Q: The target is a bacterial methyltransferase type 11 domain-containing protein, with this sequence: MIFLNRLKRYLSNSLPDNLRARIRFRIVKYVKVRTSFFQQVRLKFNIGSAGVNKNFEWYPTDKKSLDITKENDWQKVLSSLRLDNIVAEHVWEHLNQSETELANANCFKYLKKGGILRIAVPDAYNPNKDYTESVKPGGTGKGAMSHKIFYNYRTIIEGLQKAGFIVKLLEYWDEYGQFHFIDWTNENGFIERSRRYDPRNKKGSLEYTSLIVDAIKP

The starting design is a 67-residue minibinder: MTDAERYRRRARIYREEQREFRRARDADVASTSDEGIRRLVREIYREVLIDAQFQERIALHALAKAE

In silico complex, binder last:
């Protein structure tokens, strides 16, 4: 806790011993109260959030605060704590195969039993040619030059299952050009680039879709 | 217990912690005549009170979303 580090500095100063002991006891008691609420509150990470507020009370992360491929970063941030939820909107497609395996393993390790990783990525089975030319690795769209893997529902399931997850499909195109979806809730993470919530879909057509899955730690 | 009930209880507990810290701050300041020590005591309790106020606000925000 950041404020606790500041308080340690104050408490190391020349306070009379009895006064320092009283103040320290009260602070330790308060820290225990605060910690008990963390154990009762669902711990939720929003990976790659860039300050988006639509996942309220989710802890935002970026590569500087948490490199998801480096277990040491997870250990420094969480220590013995484990997460109820992780959401990642359009992050996994920027990882190569070995980086993906590390990220999946770290998410699996640092989730609670029954915890859920929600991932949204570009969908390689989307039949719209303008869409696929935009989002494919090296494609014409914003950010596509850094895309490394173009997932379909089968390839994302395979990678997540290899890490130990049970995978639930939320939104995906199949190899026959059919779109499949369920009405998922925001409880496990909000995905803006989705059937219901992408502003491009307001005219009642599927202008933009993501492959969206929940990976559940058994 | 519902999420709303949990967040309401949490906000109440943090409000009570704030009251206890104000009383403790005032008592500890009164326990010394050294002005340097009084200032340091006020600074310590100020940090804890800011944190407790922030935690109460988070709980109240979460309560509003749960209802």
């Amino acid at each position: 806790m950041i404020f606790l580090n500041r308080l340690k500095r104050y408490l190391s100063n020349s306070l009379p011993d009895n006064l320092r002991a009283r103040i320290r006891f009260r602070i330790v008691k308060y820290v225990k109260v605060r910690t008990s609420f963390f154990q009762q509150v669902r711990l939720k990470f929003n990976i790659g959030s860039a300050g988006v507020n639509k996942n309220f009370e989710w802890y935002p992360t970026d590569k500087k605060s948490l490199d998801i491929t480096k277990e040491n970063d997870w250990q420094k941030v969480l220590s013995s704590l484990r997460l109820d939820n992780i959401v990642a909107e359009h992050v996994w497609e920027h990882l190569n195969q070995s980086e993906t395996e590390l990220a999946n393993a770290n998410c699996f390790k640092y989730l609670k039993k029954g915890g859920i990783l929600r991932i949204a990525v570009p969908d390689a089975y989307n039949p719209n040619k303008d869409y696929t030319e935009s989002v494919k690795p090296g494609g014409t769209g914003k950010g596509a030059m850094s895309h490394k893997i173009f997932y379909n529902y089968r390839t994302i399931i395979e990678g997540l299952q290899k890490a130990g997850f049970i995978v639930k499909l939320l939104e995906y195109w199949d190899e026959y050009g059919q779109f499949h979806f369920i009405d998922w809730t925001n409880e496990n993470g909000f995905i803006e680039r989705s059937r219901r919530y992408d502003p491009r879909n307001k005219k009642g057509s599927l202008e933009y879709t993501s492959l969206i899955v929940d990976a559940i730690k058994p | 217990m519902t999420d709303a009930e949990r967040y309401r209880r949490r906000a109440r507990i943090y409000r009570e912690e704030q009251r206890e810290f104000r009383r403790a701050r005032d008592a500890d300041v009164a326990s010394t005549s050294d002005e340097g020590i009084r200032r340091l005591v006020r600074e310590i309790y100020r940090e804890v009170l800011i944190d407790a106020q922030f935690q109460e606000r988070i709980a109240l925000h979460a309560l509003a979303k749960a209802e």

Where do they meet?

A: Two binder helices lie against a helical stretch of the target, covering its hydrophobic Leu7, Tyr10, Leu19, Ile23, Tyr30 and Phe37 and its basic Arg6, Arg22, Arg26 and Arg34. All structures and binding outcomes here are computed predictions, not measurements.

Q: Is binding enhanced in the mutant with p.Arg10Phe and p.Phe54Asn?

A: Yes, it is predicted to be enhanced, making this the best design so far. The binder's Arg10 touches only target Phe37, while Phe10 also reaches target Ser36 and Gln40. Binder position 54 has no lasting contact either way. Aromatic packing is a plausible cause, though neither change appears alone.

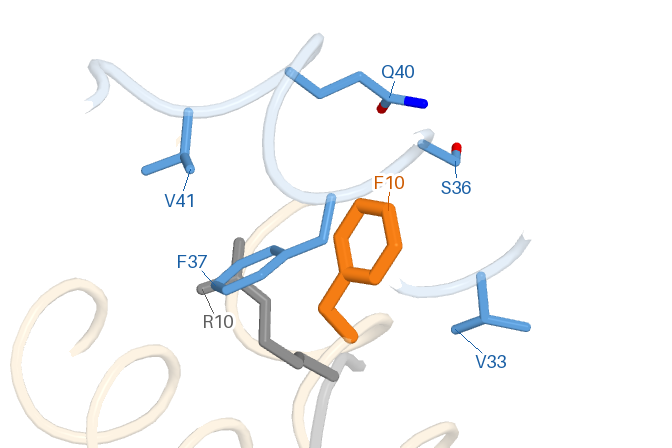
The p.Arg10Phe change near target Ser36, Phe37 and Gln40, with the old side chain gray, the new one orange and target residues blue. Only one of the repeated predictions is pictured each time, with dashes for its possible hydrogen bonds; some don't hold up in repeat predictions, and the text doesn't count them.

Q: Should I expect p.Arg6Glu with p.Tyr7Phe to leave binding intact, or alter it?

A: Expect it to worsen, so both are dropped. Binder Phe7 keeps the tyrosine's contact with target Val41, but the shorter Glu6 nearly loses the arginine's contact with target Gln40, which may explain the decline.

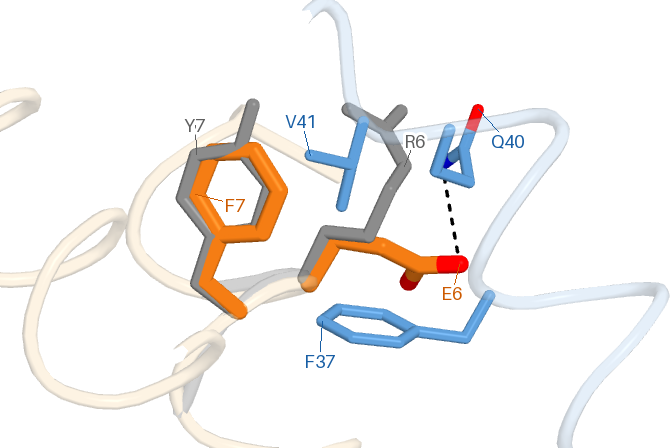
The p.Arg6Glu and p.Tyr7Phe changes near target Gln40 and Val41, with the old binder overlaid on the new pose.

Q: Are p.Glu43Val and p.Gln55Phe likely to hurt the interaction?

A: No, it is predicted to stay about the same, and neither is kept. Binder position 43 still rests on target Tyr10. Binder position 55 trades target Arg34 for Phe37 and Leu81, while binder Ala59 loses target Phe37, so gains and losses may cancel.

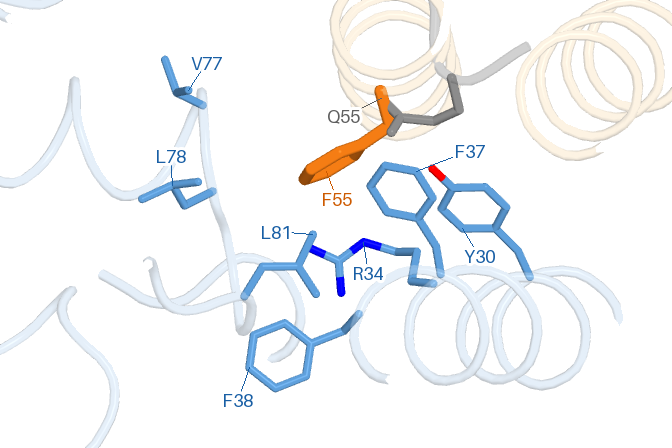
The p.Gln55Phe change near target Arg34, Phe37 and Leu81.

Q: Rate p.Phe10Gln with p.Leu40Glu.

A: Harmful, the predictions say, so both are dropped. Binder Gln10 retains target Phe37 but loses Ser36 and Gln40. Binder Glu40 gains a hydrogen bond to target Ser14 but gives up the leucine's contact with target Tyr10. Lost packing probably outweighs the new bond.

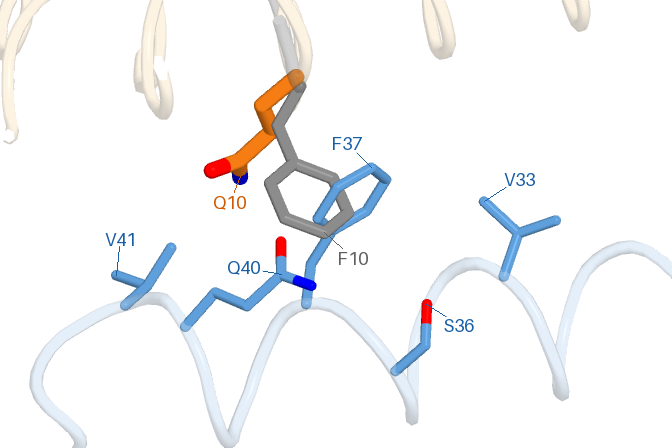
The p.Phe10Gln change near target Ser36, Phe37 and Gln40.

Q: Assume p.Glu47Trp and p.His61Tyr are introduced. Is binding predicted to drop?

A: No, it is predicted to stay level, and neither is kept. Binder Trp47 lies against target Arg6 but forfeits the glutamate's salt bridge to it. Binder position 61 moves from target Phe56 to Trp58, Tyr59 and Pro60, adding backbone hydrogen bonds that may compensate.

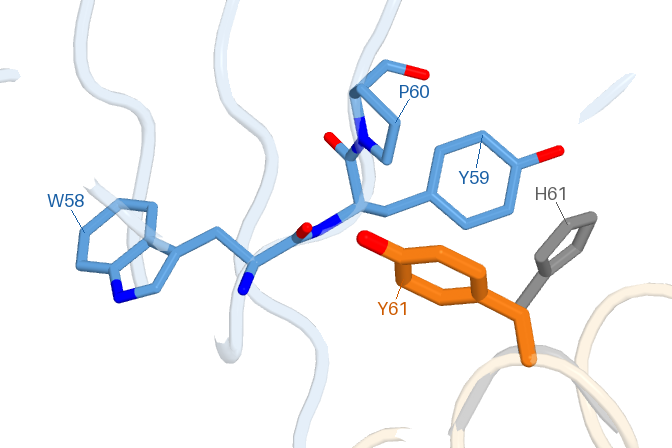
The p.His61Tyr change near target Trp58, Tyr59 and Pro60, with the old binder overlaid on the new pose.

Q: Is binding enhanced by p.Glu20Met with p.Glu43Asp?

A: No, it is essentially unaltered in the model, and neither is kept. Binder position 20 loses its salt bridge to target Lys29, which suggests that pairing is dispensable. The shorter binder Asp43 still reaches target Tyr10.

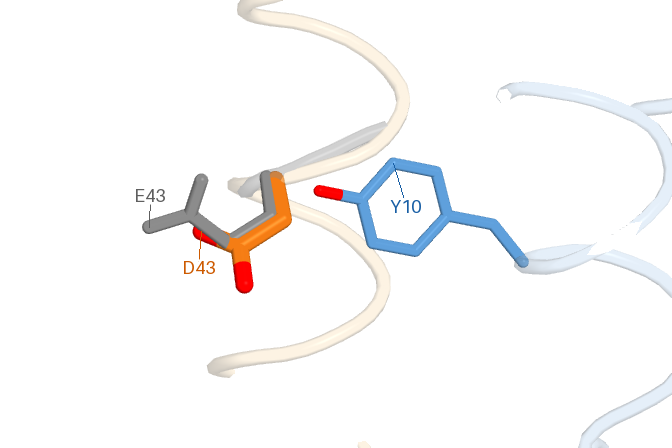
The p.Glu43Asp change beside target Tyr10, with the old binder overlaid on the new pose.

Q: Do p.Ala24Gly and p.Asp51Gln leave binding intact, or alter it?

A: They are expected to leave it intact, and neither is kept. Binder Gly24 nearly loses touch with target Arg26. Binder Gln51 replaces the salt bridge to target Arg34 with a hydrogen bond and lets go of target Tyr30. A new hydrogen bond from binder Tyr14 to that tyrosine may offset this.

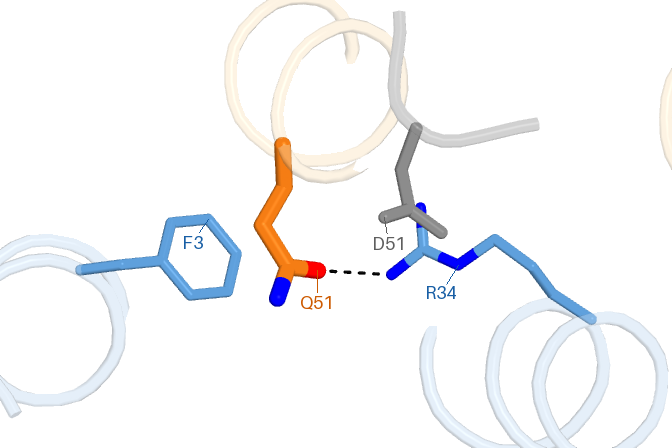
The p.Asp51Gln change near target Phe3 and Arg34, with the old binder overlaid on the new pose.

Q: Are p.Asp28Gly and p.Asp51Asn likely to hurt the interaction?

A: Yes, they are predicted to hurt it badly, and both are dropped. The mutant has no reliable pose, so its contacts are unknown. It removes the charges that pair binder Asp28 with target Arg22 and Arg26, and binder Asp51 with target Arg34. Since a neutral glutamine is tolerated at 51, position 28 is the stronger suspect.

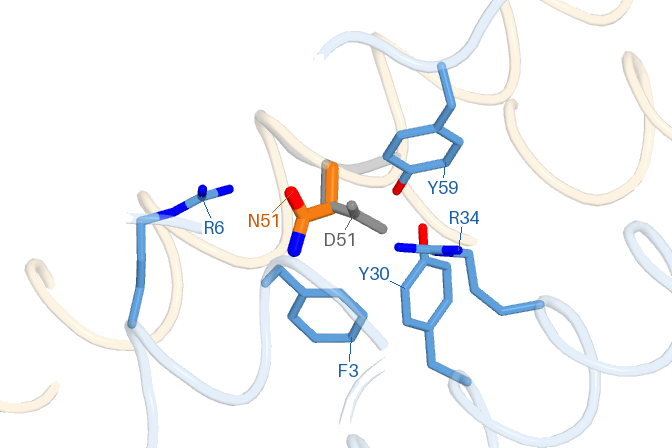
The p.Asp51Asn change near target Tyr30 and Arg34, overlaid on the earlier design's pose.

Q: Rate p.Phe21Ile with p.Asp28His.

A: Very harmful by prediction, so both are dropped. The model cannot place this mutant with confidence. Binder Phe21 normally lies on target Arg26 and Tyr30, which isoleucine may cover poorly, and histidine lacks the negative charge that suits target Arg22 and Arg26.

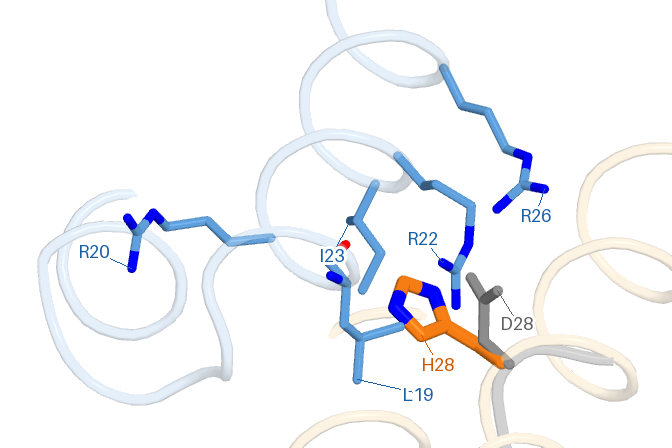
The p.Asp28His change near target Leu19, Arg22 and Arg26, overlaid on the earlier design's pose.

Q: Assume p.Leu40Arg and p.Gln55Met are introduced. Is binding predicted to drop?

A: No, it is predicted to rise greatly, and this mutant becomes the best design so far. Binder Arg40 leaves target Tyr10 and Leu15 to hydrogen-bond with Ser14. Where binder Gln55 touches only target Arg34, Met55 also nestles against target Phe37, Phe38 and Tyr59. A flexible, nonpolar chain plausibly suits that aromatic cluster, though the two changes' contributions cannot be separated.

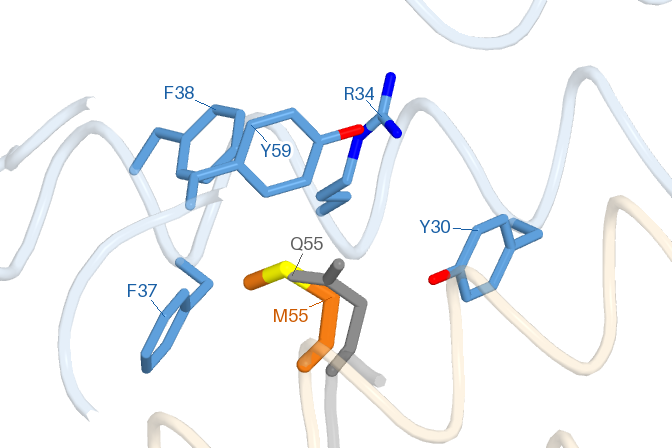
The p.Gln55Met change among target Arg34, Phe37, Phe38 and Tyr59.

Q: Is binding enhanced by p.Ile13Arg with p.Glu17Gln?

A: No, predicted binding is greatly diminished, and both are dropped. Binder Arg13 leans on target Val33, which the isoleucine only grazes, and binder position 17 stays on target Tyr30. These contacts do not explain the loss, but both changes make the binder more positive beside a basic surface.

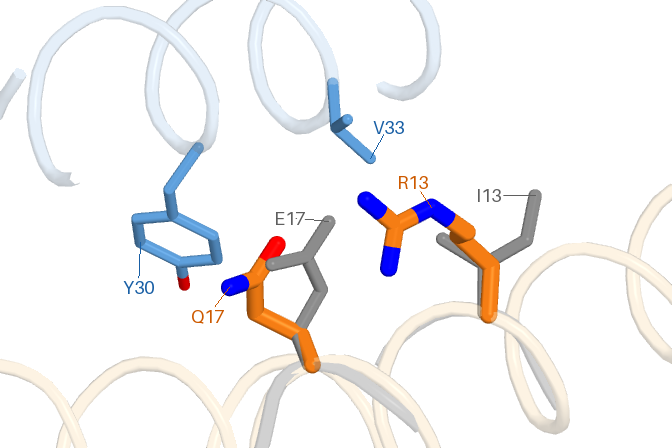
The p.Ile13Arg and p.Glu17Gln changes near target Tyr30 and Val33.

Q: Should I expect p.Ile13Arg with p.Ala24Gly to leave binding intact, or alter it?

A: Expect it to worsen sharply, so both are dropped. Binder Arg13 again reaches target Val33, and binder Gly24 withdraws from target Arg26. The glycine is tolerated in an earlier mutant, so suspicion falls on the arginine, perhaps repelled by nearby target Lys29.

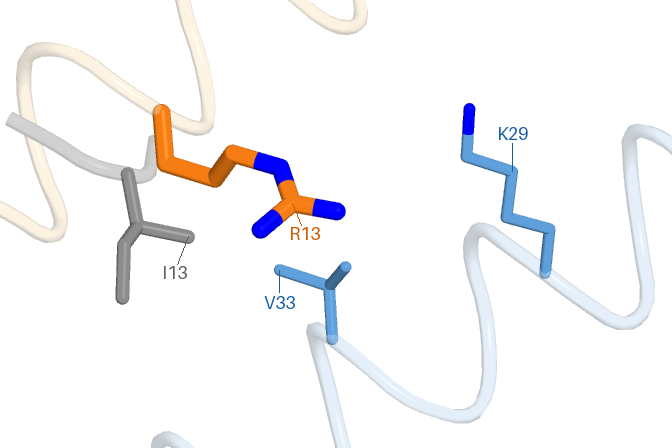
The p.Ile13Arg change near target Lys29 and Val33.

Q: Are p.Glu17Gln and p.Asp28Ser likely to hurt the interaction?

A: Yes, the predicted harm is large, and both are dropped. No dependable pose emerges. The changes neutralize binder Glu17, beside target Tyr30, and binder Asp28, whose salt bridges to target Arg22 and Arg26 serine cannot reproduce.

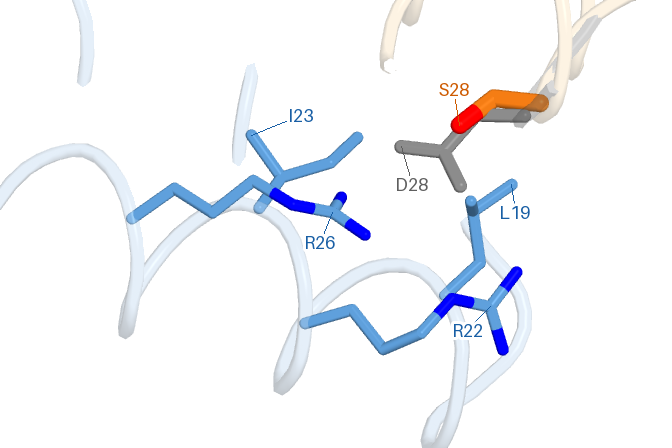
The p.Asp28Ser change near target Arg22 and Arg26, overlaid on the earlier design's pose.

Q: Rate p.Phe10Leu with p.Ile44Leu.

A: Very harmful in the model, so both are dropped. The pose is too uncertain to read. In the best design so far, binder Phe10 meets target Phe37 and Gln40, and binder Ile44 meets target Leu7 and Tyr10. Both stay hydrophobic, so shape may matter at one or both.

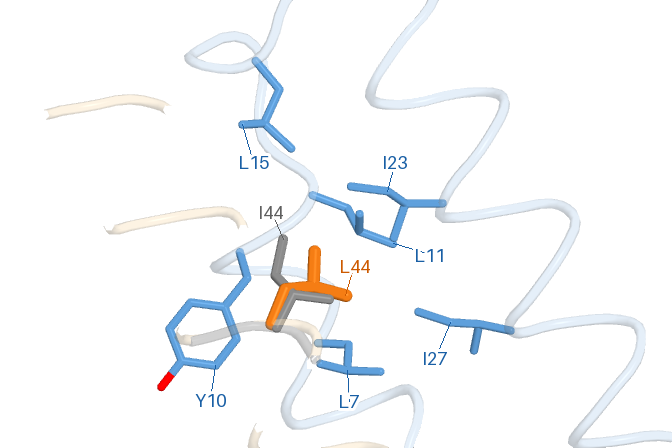
The p.Ile44Leu change near target Leu7 and Tyr10, overlaid on the earlier design's pose.

Q: Assume p.Phe10Leu and p.Ala24Gly are introduced. Is binding predicted to drop?

A: Yes, it is predicted to drop steeply, and neither is kept. Binder Leu10 still touches target Phe37 and Gln40, but binder Tyr7 loses target Phe37, and binder Gly24 only brushes target Arg26. Every mutant that gives up Phe10 fares worse, suggesting that its broad ring matters.

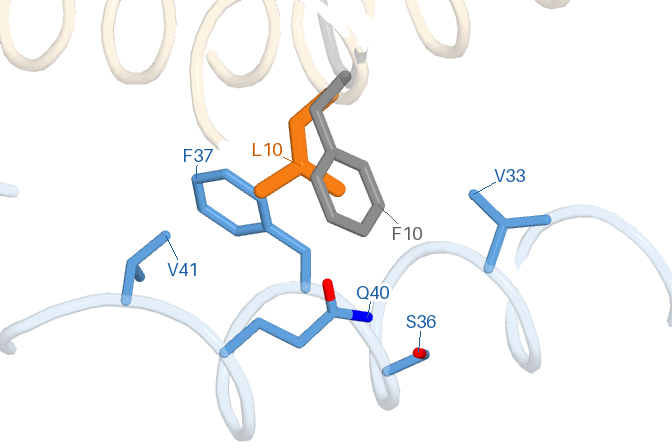
The p.Phe10Leu change near target Phe37 and Gln40.

Q: Is binding enhanced by p.Tyr14Phe with p.Asp28Glu?

A: No, it is predicted to be diminished, and both are dropped. Binder Phe14 adds target Val33 and Arg34 to the tyrosine's partners, Tyr30 and Phe37. Binder Glu28 keeps the salt bridge to target Arg22 but not to Arg26, which also loses its hydrogen bond from binder Tyr45. Side-chain length may therefore matter at 28, as well as charge.

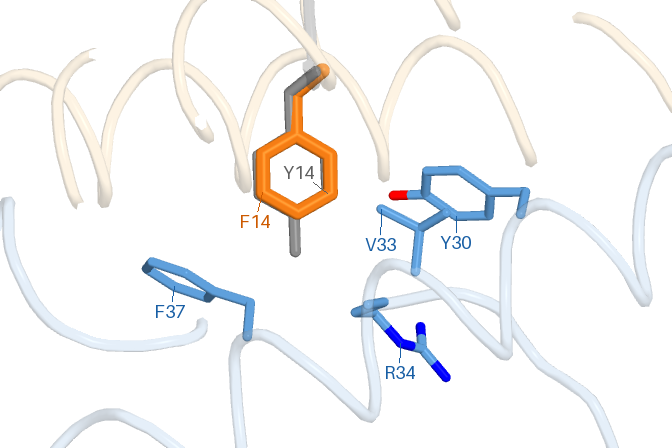
The p.Tyr14Phe change near target Tyr30, Val33, Arg34 and Phe37.

Q: Do p.Arg9Tyr and p.Met55Phe leave binding intact, or alter it?

A: They are expected to make it much worse, and both are dropped. Binder position 9 goes from grazing target Gln40 to no lasting contact, and binder Phe55 touches the same target residues as the methionine. Contacts leave the decline unexplained, though a rigid ring may fit less well.

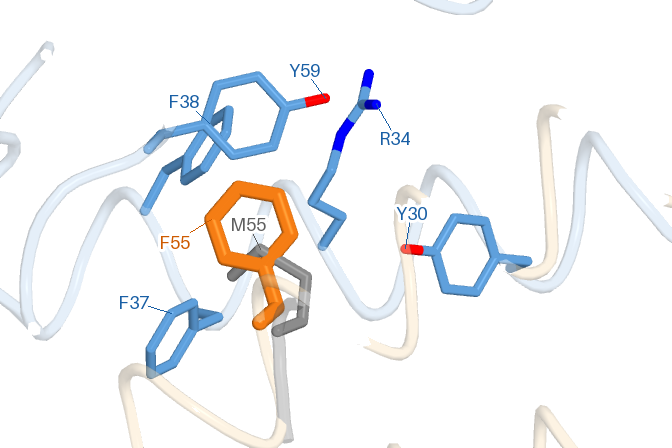
The p.Met55Phe change among target Arg34, Phe37, Phe38 and Tyr59.

Q: Are p.Tyr45Ile and p.Lys65Phe likely to hurt the interaction?

A: Yes, they are predicted to hurt it severely, and both are dropped. Binder position 45 shifts from target Ile23 to Ile27 and loses its hydrogen bond to target Arg26. Binder Phe65 still touches target Glu57, but without the lysine's salt bridge. Either lost polar link could be responsible.

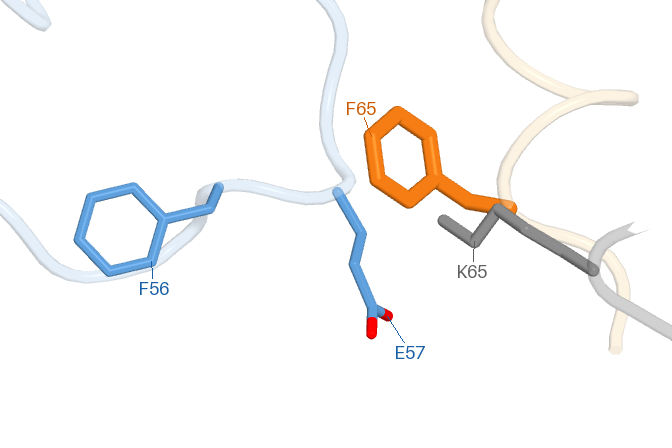
The p.Lys65Phe change near target Phe56 and Glu57.

Q: Which design is best overall?

A: The one carrying p.Arg10Phe, p.Leu40Arg, p.Phe54Asn and p.Gln55Met, predicted to bind far better than the start, with a confidently modelled interface: MTDAERYRRFARIYREEQREFRRARDADVASTSDEGIRRRVREIYREVLIDAQNMERIALHALAKAE

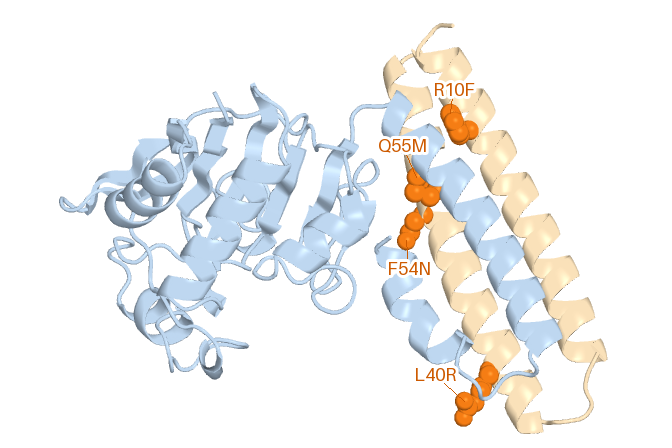
The final complex, with the target pale blue, the binder pale orange and side chains that differ from the start as orange spheres.

Q: What does this target want from a binder?

A: The changes come in pairs, so single-position preferences are inferences. The predictions favor nonpolar cover around target Phe37, with an aromatic ring at binder position 10 and a flexible methionine at 55. Binder Tyr14, Phe21 and Ile44 supply further packing, and Arg40 a hydrogen bond to target Ser14. They also favor a short acid at binder position 28, bridging target Arg22 and Arg26, along with binder Tyr45 bonding to target Arg26 and binder Lys65 pairing with target Glu57.

Binder positions 20, 43, 47 and 61 appear more forgiving, and 51 accepts glutamine. The predictions argue against replacing binder Asp28 or Phe10, and against making the binder more positive at 13 or 17, beside the target's basic helix.